The target was a pyridoxamine 5'-phosphate oxidase N-terminal domain-containing protein from the Parcubacteria group.

Target sequence: MNNKSKEEALDFLMSQKGGVISTVSNNQPHSAYVFYDADEDFSVYFGTVIESNKHSNIQENNKVAFVVQTVNPPKTIQIRGEAFEVKDTEVLKNALANYVDIAKDQIKNSAPVTKIDAHGNLILYKIKPNWIKWSDFSGSGEGLVGTILLGDSR

Starting nanobody, numbered sequentially rather than by an antibody scheme: EVQLVESGGGLVQPGGSLRLSCAASGFKISHFAVAWFRQAPGKEREGVSGINQGYGNIYYADSVKGRFTISSDNAKNTVYLQMNSLRPEDTAVYYCARARFRFWGIVSESNMKYWGKGTLVTVSS

Modelled complex:
């Protein structure tokens, strides 16, 4: 994927609020919508609760898929990678405060995501990407597709 | 490299107005939360206002709510702070900062990674 396509993919990832995470347990896939944060290396951060299927599935098998898409404009980013629990105290404090703000907004809007309260059920995961596919069908994009391989050692 | 350059400070009478600008380079202001802080002489640096375009969140400290307005121009990669009804207590060096991540939950120094050099605002008769 060239630098322009990489910048467009990052622009899209940084502009959206939520996406779908896919996890697996005992050969059974699960998908759920999550709010996420991201950084400049396409790592994706999302919060969940100890009791969730996402949490238990990742503890068994940390290979995950993540997708964000819009219909208008028709754009999609697909990420495969491995999920790792985030233990950095400052990152956790920031993420918890952010989820409390999101939860306040969701009470008003009835958004269909896992609710995290301020008092101790947050588990934060980082998805380290090893494969990224970017698709853009918005006019001149002509279905622009790029793949990034982010790990050589497998 | 990430840089933040503040401008628009100066001397103004009480009740007056100033508009501060934060010109950003090395990142897009639409990708990361950006905030204004200020530090008065002998005081700790405090958060004034912040903007997070990802979720569309805007923060104002209680002391400036209703008088200050934060805004952005993505084409110029610049964040603005419109300061109206200025008071002597608003006298400070004003700093622009970029958050560590796309979002923040708390507008505080520990959540900021990059800082500008600041611009002085003096409100005096």
């Amino acid at each position: 994927m060239n630098n322009k396509s990489k910048e467009e993919a990052l622009d899209f990832l940084m502009s959206q609020k939520g996406g779908v995470i896919s996890t697996v347990s005992n050969n059974q896939p699960h998908s759920a919508y999550v709010f996420y944060d991201a950084d400049e290396d396409f790592s994706v951060y999302f919060g969940t609760v100890i009791e969730s299927n996402k949490h238990s599935n990742i503890q068994e098998n940390n290979k995950v898929a993540f997708v964000v898409q819009t219909v208008n404009p028709p754009k999609t980013i697909q990420i495969r990678g491995e999920a790792f629990e985030v233990k950095d105290t400052e990152v956790l404090k920031n993420a918890l405060a952010n989820y409390v703000d999101i939860a306040k907004d969701q009470i008003k809007n009835s958004a269909p995501v896992t609710k995290i309260d301020a008092h101790g059920n947050l588990i934060l995961y980082k998805i380290k990407p090893n494969w990224i596919k970017w698709s853009d069908f918005s006019g001149s994009g002509e279905g622009l597709v790029g793949t990034i391989l982010l790990g050589d050692s497998r | 490299e990430v840089q933040l350059v503040e401008s628009g400070g100066g001397l103004v009478q009480p009740g007056g107005s100033l508009r501060l600008s934060c010109a950003a380079s090395g990142f897009k202001i639409s990708h990361f939360a950006v905030a204004w802080f200020r530090q008065a002489p002998g005081k700790e640096r405090e958060g004034v206002s912040g903007i997070n375009q990802g979720y569309g969140n805007i923060y104002y400290a209680d002391s400036v709510k209703g008088r200050f307005t934060i805004s952005s121009d993505n084409a110029k990669n610049t964040v603005y702070l419109q300061m109206n009804s200025l008071r002597p207590e608003d006298t400070a060096v004003y700093y622009c900062a970029r958050a560590r991540f796309r979002f923040w939950g708390i507008v505080s120094e520990s959540n900021m990674k990059y800082w500008g050099k600041g611009t002085l605002v003096t409100v005096s008769s």

Every structure and effect reported here is a computed prediction, and none was measured.

## Candidate 1

F101L/F103W altered the binder's CDR3, where F101 had rested against target D37, Y45 and V91, and F103 against target Y36, D37 and N98. The pair had essentially no effect on predicted binding, and the starting design remained the incumbent. L101 met target D39 and Y45, while W103 added hydrogen bonds with target Y36 and D37 and reached A95 and Y99. Binder I106 lost target A97, so gains and losses may have cancelled.

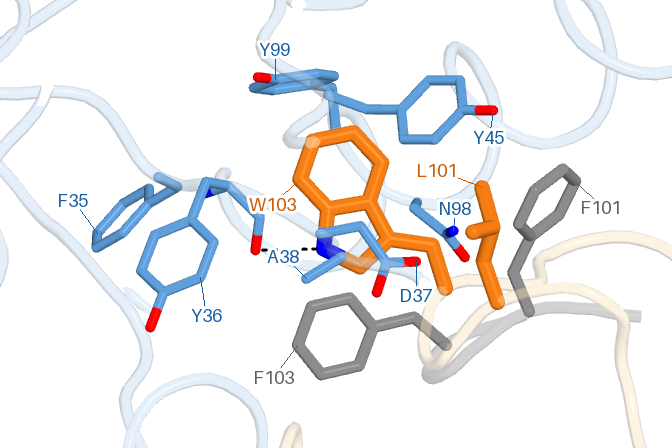
F101L/F103W near target Y36, D37, Y45 and N98, with old side chains gray, new ones orange and target residues blue. Throughout, dashed lines are the polar contacts of just the one model drawn; some don't hold up in repeat predictions, and the text doesn't count them.

## Candidate 2

F101A/W104I removed that same F101 ring and shrank a CDR3 tryptophan that only grazed target N94 and N98. The variant's modelled grip tightened, and it became the incumbent. Neither new side chain made much contact. However, binder N57 gained a hydrogen bond to target D101, and binder R102 paired backbones with target A38, although some other contacts lapsed. Less bulk may have let the loops settle differently, but neither swap could be credited alone.

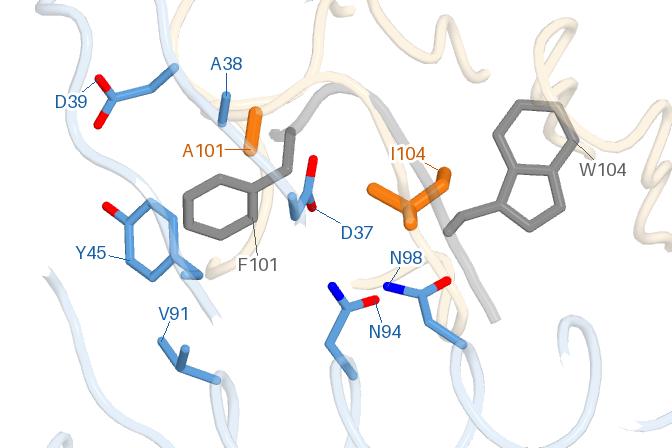
F101A/W104I beside target D37, Y45, V91, N94 and N98.

## Candidate 3

H31K/I104H replaced a CDR1 histidine lying against target D11 and M14, along with the isoleucine at the edge of target N94 and N98. The predicted interaction suffered severely, and the candidate was discarded. No reliable bound structure emerged, leaving it unclear which swap was responsible.

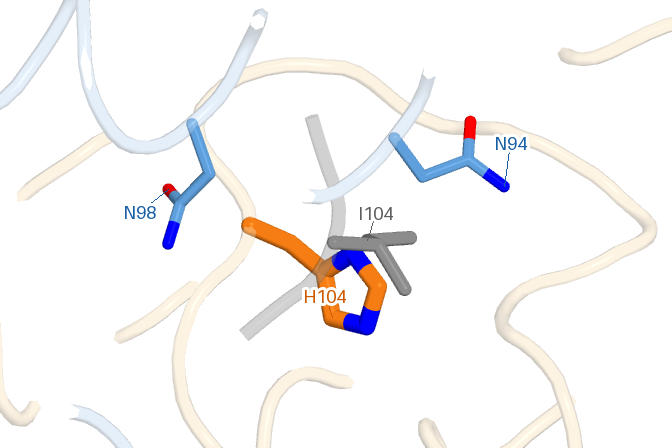
I104H with target N94 and N98.

## Candidate 4

N52H/Y55S changed CDR2, where N52 had brushed target N98 and Y55 had lain against target K17 and I102. In the incumbent, the pair appeared unfavorable to predicted binding and was not kept. H52 found no consistent partner, and S55 only skimmed target D105. Binder F103 gained contacts with target N98 and I102, but these perhaps could not replace the broad surface the tyrosine had covered.

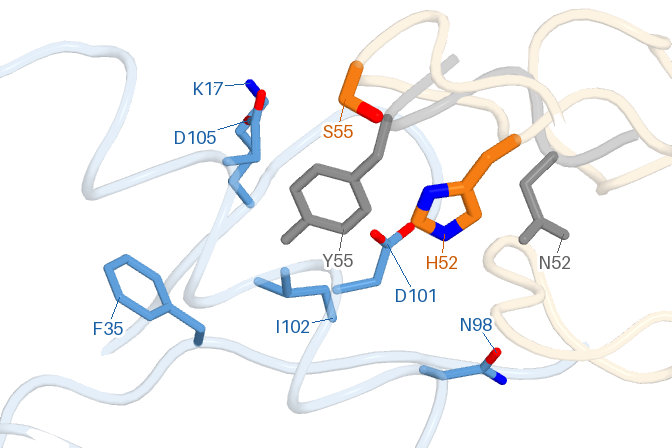
N52H/Y55S near target K17, N98, I102 and D105.

## Candidate 5

F32R placed a positive charge in CDR1, where the phenylalanine had contacted target M14 and E40. The binder's computed hold was far weaker, and the incumbent stood. The variant could not be placed on the target with confidence. Although arginine might in principle pair with E40, nonpolar contact with the methionine probably mattered more here.

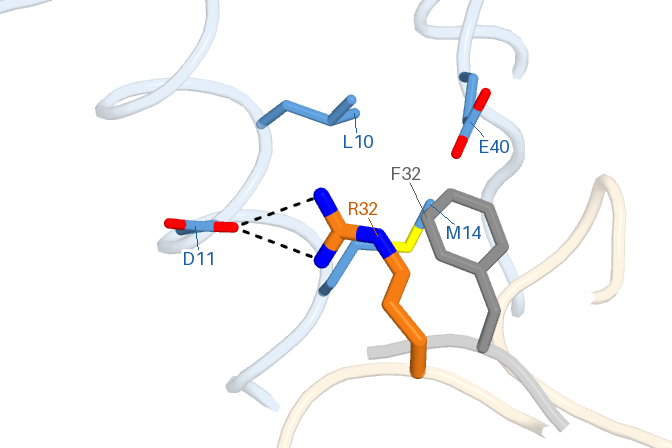
F32R among target L10, D11, M14 and E40.

## Candidate 6

F103I exchanged a CDR3 ring for a branched aliphatic group, at a residue that touched target D37 and hydrogen-bonded to it through the backbone. The swap weakened predicted binding and was dropped. I103 kept both interactions and reached target N98, and binder Y55 gained hydrogen bonds, but binder R102 lost its bond to the backbone of target L13. Branching close to the main chain may have disturbed this neighboring arginine.

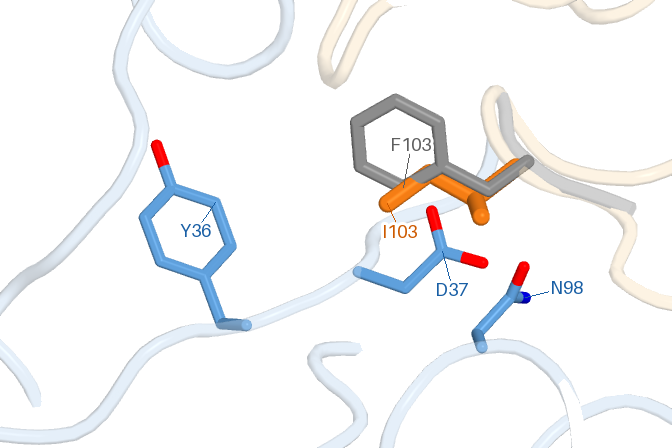
F103I beside target Y36, D37 and N98.

## Candidate 7

N111L replaced a CDR3 asparagine that lay against N94 on a target helix. The predicted grip tightened, and this variant became the incumbent. L111 retained the N94 contact and added target V91, while binder S108 gained a hydrogen bond to target E90 and binder S110 lost contact with it. Leucine is close to asparagine in size but nonpolar, which likely made it a better partner for the valine.

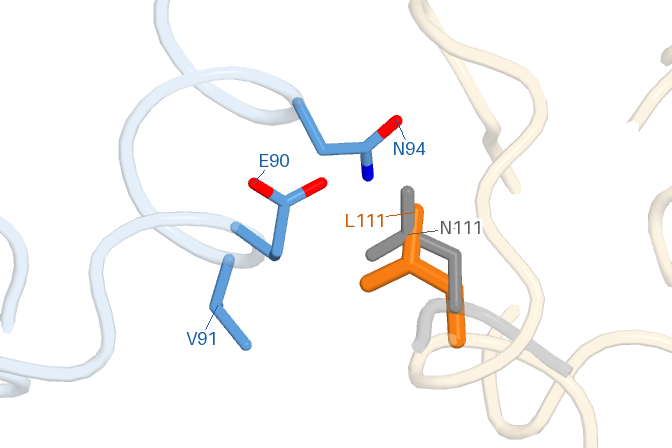
N111L with target E90, V91 and N94.

## Candidate 8

N57S/R102Q altered the CDR2 asparagine that hydrogen-bonded to target D101, and an arginine in CDR3. That arginine had bonded to the backbone of target L13, M14 and Q16, while its own backbone engaged target D37 and A38. The modelled interaction suffered greatly, and the pair was rejected. S57 hardly reached target D101, and Q102 only brushed target M14, D37 and A38. Glutamine lacks arginine's length and array of hydrogen-bond donors, a likely cause, though the shortening of N57 may have contributed.

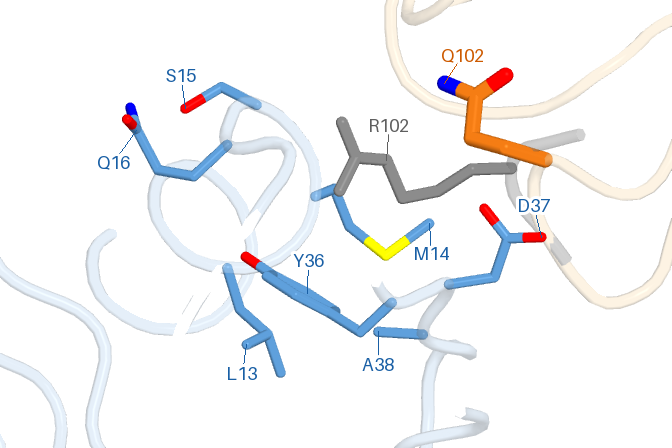
R102Q near target L13, M14, Q16, D37 and A38.

## Candidate 9

F32Y/S108G added a hydroxyl to the CDR1 ring touching target M14 and E40, and removed the CDR3 hydroxyl bonded to target E90. The combination seemed unfavorable to computed binding, so the incumbent was retained. Y32 kept the ring's contacts, whereas G108 nearly lost E90, which bonded to binder S110 instead. Binder F103 and G105 lost backbone bonds to target N94 and N98, respectively. Glycine may have loosened CDR3, although a cost from the tyrosine could not be excluded.

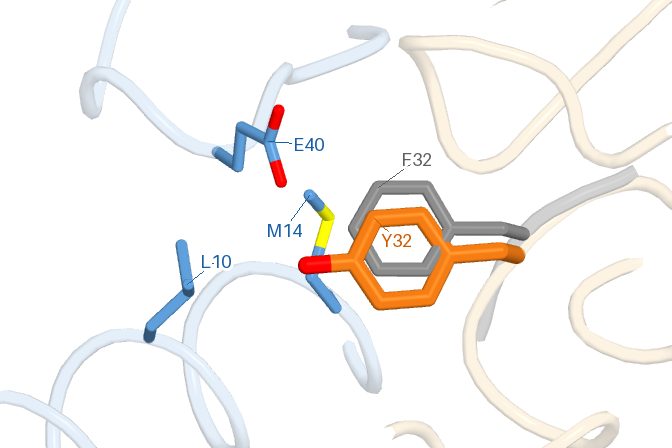
F32Y with target L10, M14 and E40.

## Candidate 10

Y59S/S108P changed a CDR2 tyrosine with no regular target partner, together with the serine bonded to target E90. The predicted hold was much weaker, and the variant was set aside. S59 stayed clear of the target, and P108 only grazed target N94. Binder N57 lost target D101, and binder F103 lost its bond to target N94. Proline cannot donate a hydrogen bond and constrains the backbone, so it may have reshaped CDR3.

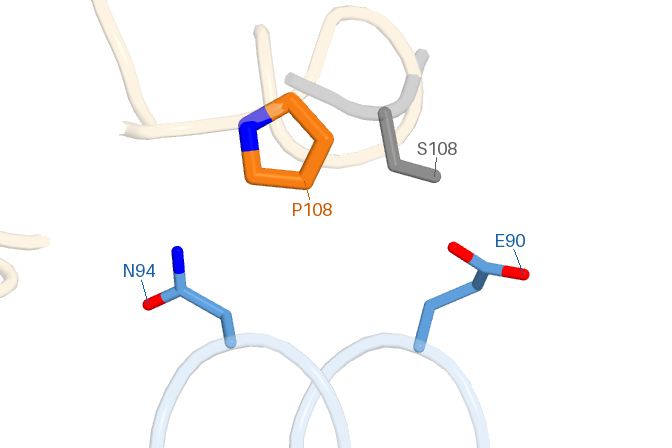
S108P beside target E90 and N94.

## Candidate 11

F103Y/L111M modified two CDR3 residues: F103 touched target D37 and made a backbone bond to target N94, while L111 lay against target V91 and N94. The pair weakened modelled binding and was not adopted. Y103 kept its contacts and added a backbone bond to D37, and M111 extended to target E90. These contacts did not explain the decline.

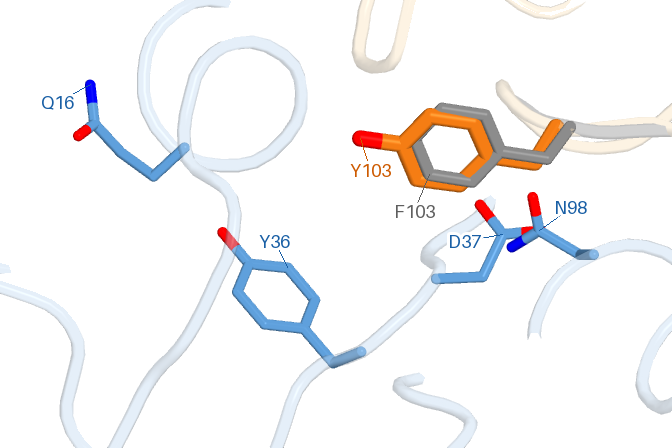
F103Y near target Q16, Y36, D37 and N98.

## Candidate 12

Y59K/G105S replaced the unengaged CDR2 tyrosine and a CDR3 glycine whose backbone bonded to target N94 and N98. The computed grip loosened, leaving the incumbent in place. K59 formed a salt bridge with target D101, and binder R100 with target D41. However, S105 kept only the N94 bond, and binder R102, F103 and I106 each lost a contact. Even a small side chain at position 105 may have crowded the loop against the target helix.

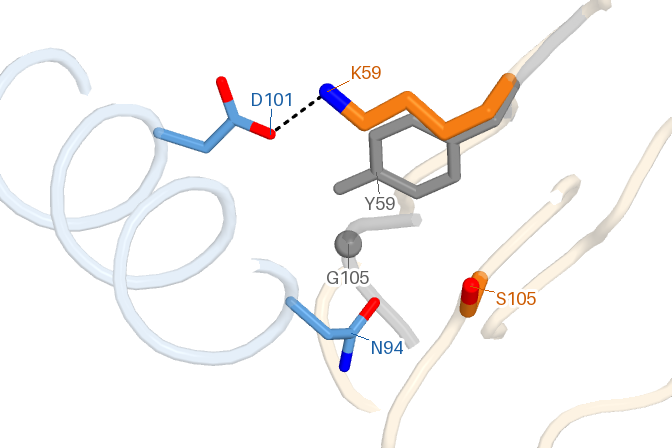
Y59K/G105S with target N94 and D101, the old binder laid onto the new pose.

## Candidate 13

Y59W/R102N enlarged the same CDR2 residue and shortened the arginine that bonded to the backbone of target L13, M14 and Q16. The predicted interaction suffered heavily, and the candidate was discarded. W59 found no stable contact, N102 made only glancing ones, and binder N57 lost target D101. Like glutamine, asparagine was probably too short to reach the arginine's partners.

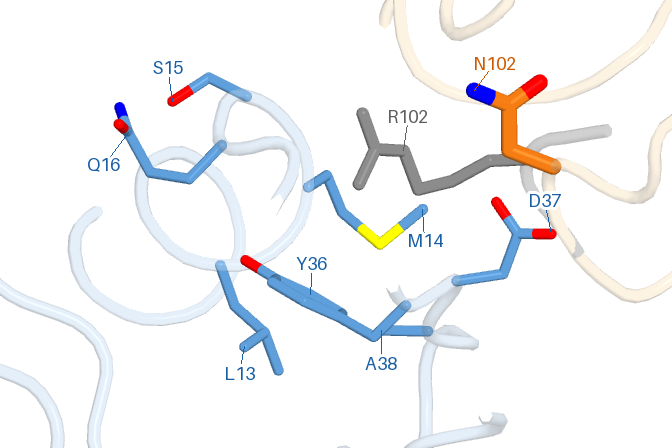
R102N among target L13, M14, Q16, D37 and A38.

## Candidate 14

Y55V/R98H removed the CDR2 ring covering target K17 and I102, and the CDR3 arginine that formed a salt bridge with target E40. The pair appeared highly unfavorable to predicted binding and was not carried forward. No dependable complex was obtained. Valine offers less surface than tyrosine, and histidine is shorter than arginine and mostly uncharged, so either could have been costly.

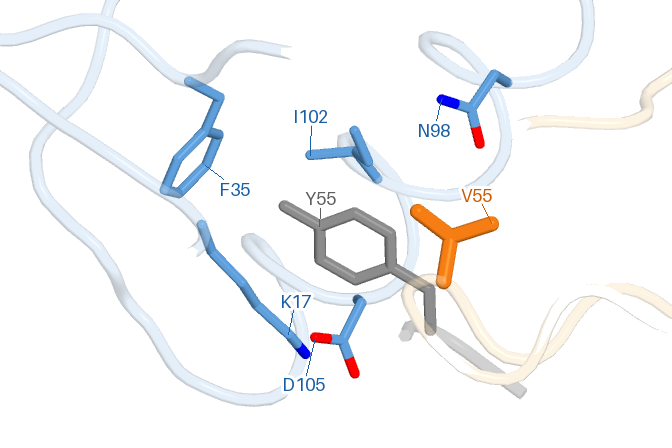
Y55V near target K17, F35, N98 and I102.

## Candidate 15

H31R/R102N put arginine in place of the CDR1 histidine touching target D11 and M14, and again shortened the CDR3 arginine bonded to the backbone of target L13, M14 and Q16. The modelled hold was far weaker, and the incumbent stood. R31 formed a salt bridge and a hydrogen bond with target D11, but N102 scarcely engaged, and nearby CDR3 contacts with target N94 and N98 lapsed. The new charge pair apparently could not make up for R102.

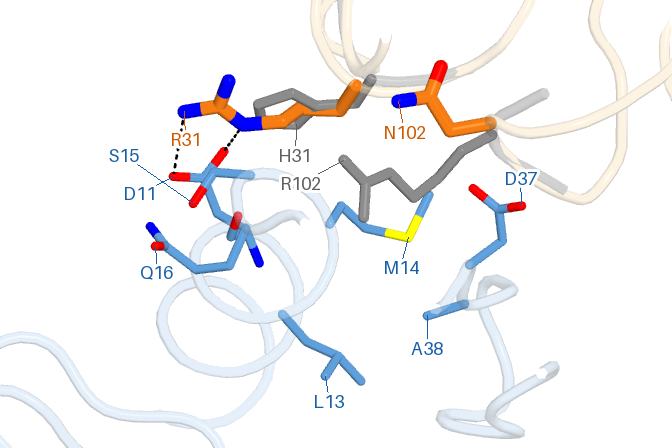
H31R/R102N with target D11, M14, Q16 and D37.

## Candidate 16

R102Y/Y114R substituted a ring for that CDR3 arginine and replaced the CDR3 tyrosine hydrogen-bonded to target E40. The swaps sharply weakened predicted binding and were rejected. The bound arrangement was too uncertain to interpret. Tyrosine probably could not reproduce arginine's hydrogen bonding, though the effect of Y114R was not separable.

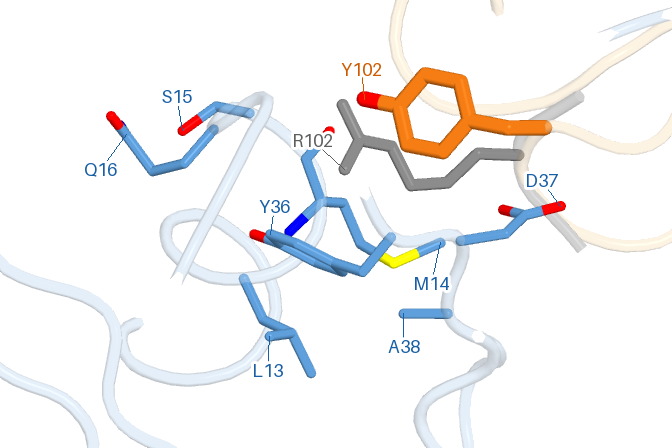
R102Y near target L13, M14, Q16 and D37, the variant laid onto the earlier design's pose.

## Candidate 17

H31N/A101F changed the CDR1 histidine against target D11 and M14, and restored phenylalanine in CDR3, where alanine had only skimmed target D37, A38 and D39. The predicted grip tightened, and the variant became the incumbent. N31 hydrogen-bonded to D11 while keeping M14, and F101 regained target D37, Y45 and V91. Binder R102 gave up its backbone pairing with target A38 but lay against D37. Both the polar bond and the restored ring plausibly helped. The result also hinted that candidate 2 owed its gain to W104I, although that swap was never tested alone.

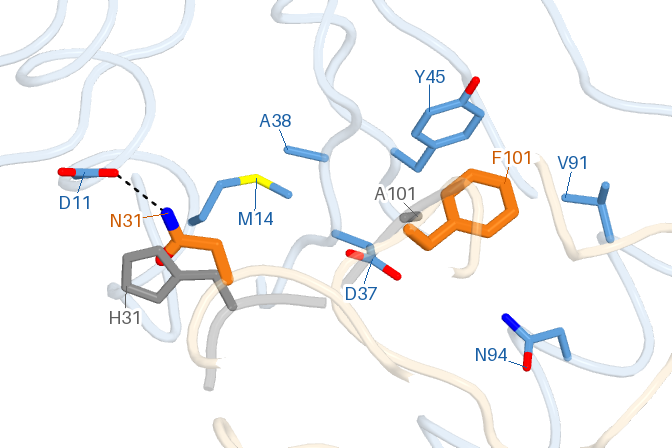
H31N/A101F with target D11, M14, D37, Y45 and V91.

## Final design

The best design overall was candidate 17, which differed from the start by H31N/W104I/N111L. Its interface was modelled with confidence, and it was predicted to bind far better than the starting nanobody.

Final sequence: EVQLVESGGGLVQPGGSLRLSCAASGFKISNFAVAWFRQAPGKEREGVSGINQGYGNIYYADSVKGRFTISSDNAKNTVYLQMNSLRPEDTAVYYCARARFRFIGIVSESLMKYWGKGTLVTVSS

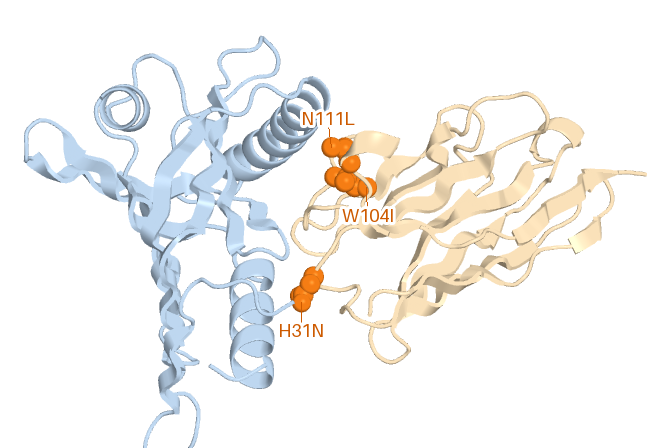
The whole final complex, with the target pale blue, the binder pale orange and side chains that differ from the start as orange spheres.

## What the target wants from a binder

The predictions favored an interface centered on binder R102, which bonded to the backbone of target L13, M14 and Q16 and formed a salt bridge with target D37. Every candidate lacking it fared far worse, although each carried a second swap. Beside it, the models favored phenylalanine at binder position 103, with tryptophan apparently tolerated. Position 101 was more permissive, ending as a phenylalanine against target Y45 and V91.

Along the target helix spanning E90 to N98, the preferred binder residues were leucine at 111 against V91, serine at 108 for E90, glycine at 105 for close backbone bonding, and isoleucine at 104. Elsewhere, the favored design used the rings of binder F32 and Y55 to cover target M14 and K17/I102, respectively. It met the target's acids with polar or positive groups: binder K28 and N31 at D11, N57 at D101, and R98, K113 and Y114 at E40.

The predictions argued most directly against replacing binder R102, arginine at 32 and isoleucine at 103. Paired swaps also cautioned against shrinking binder Y55 or altering G105 and S108. New salt bridges did not rescue predicted binding when CDR3 lost its hydrogen bonds to the target.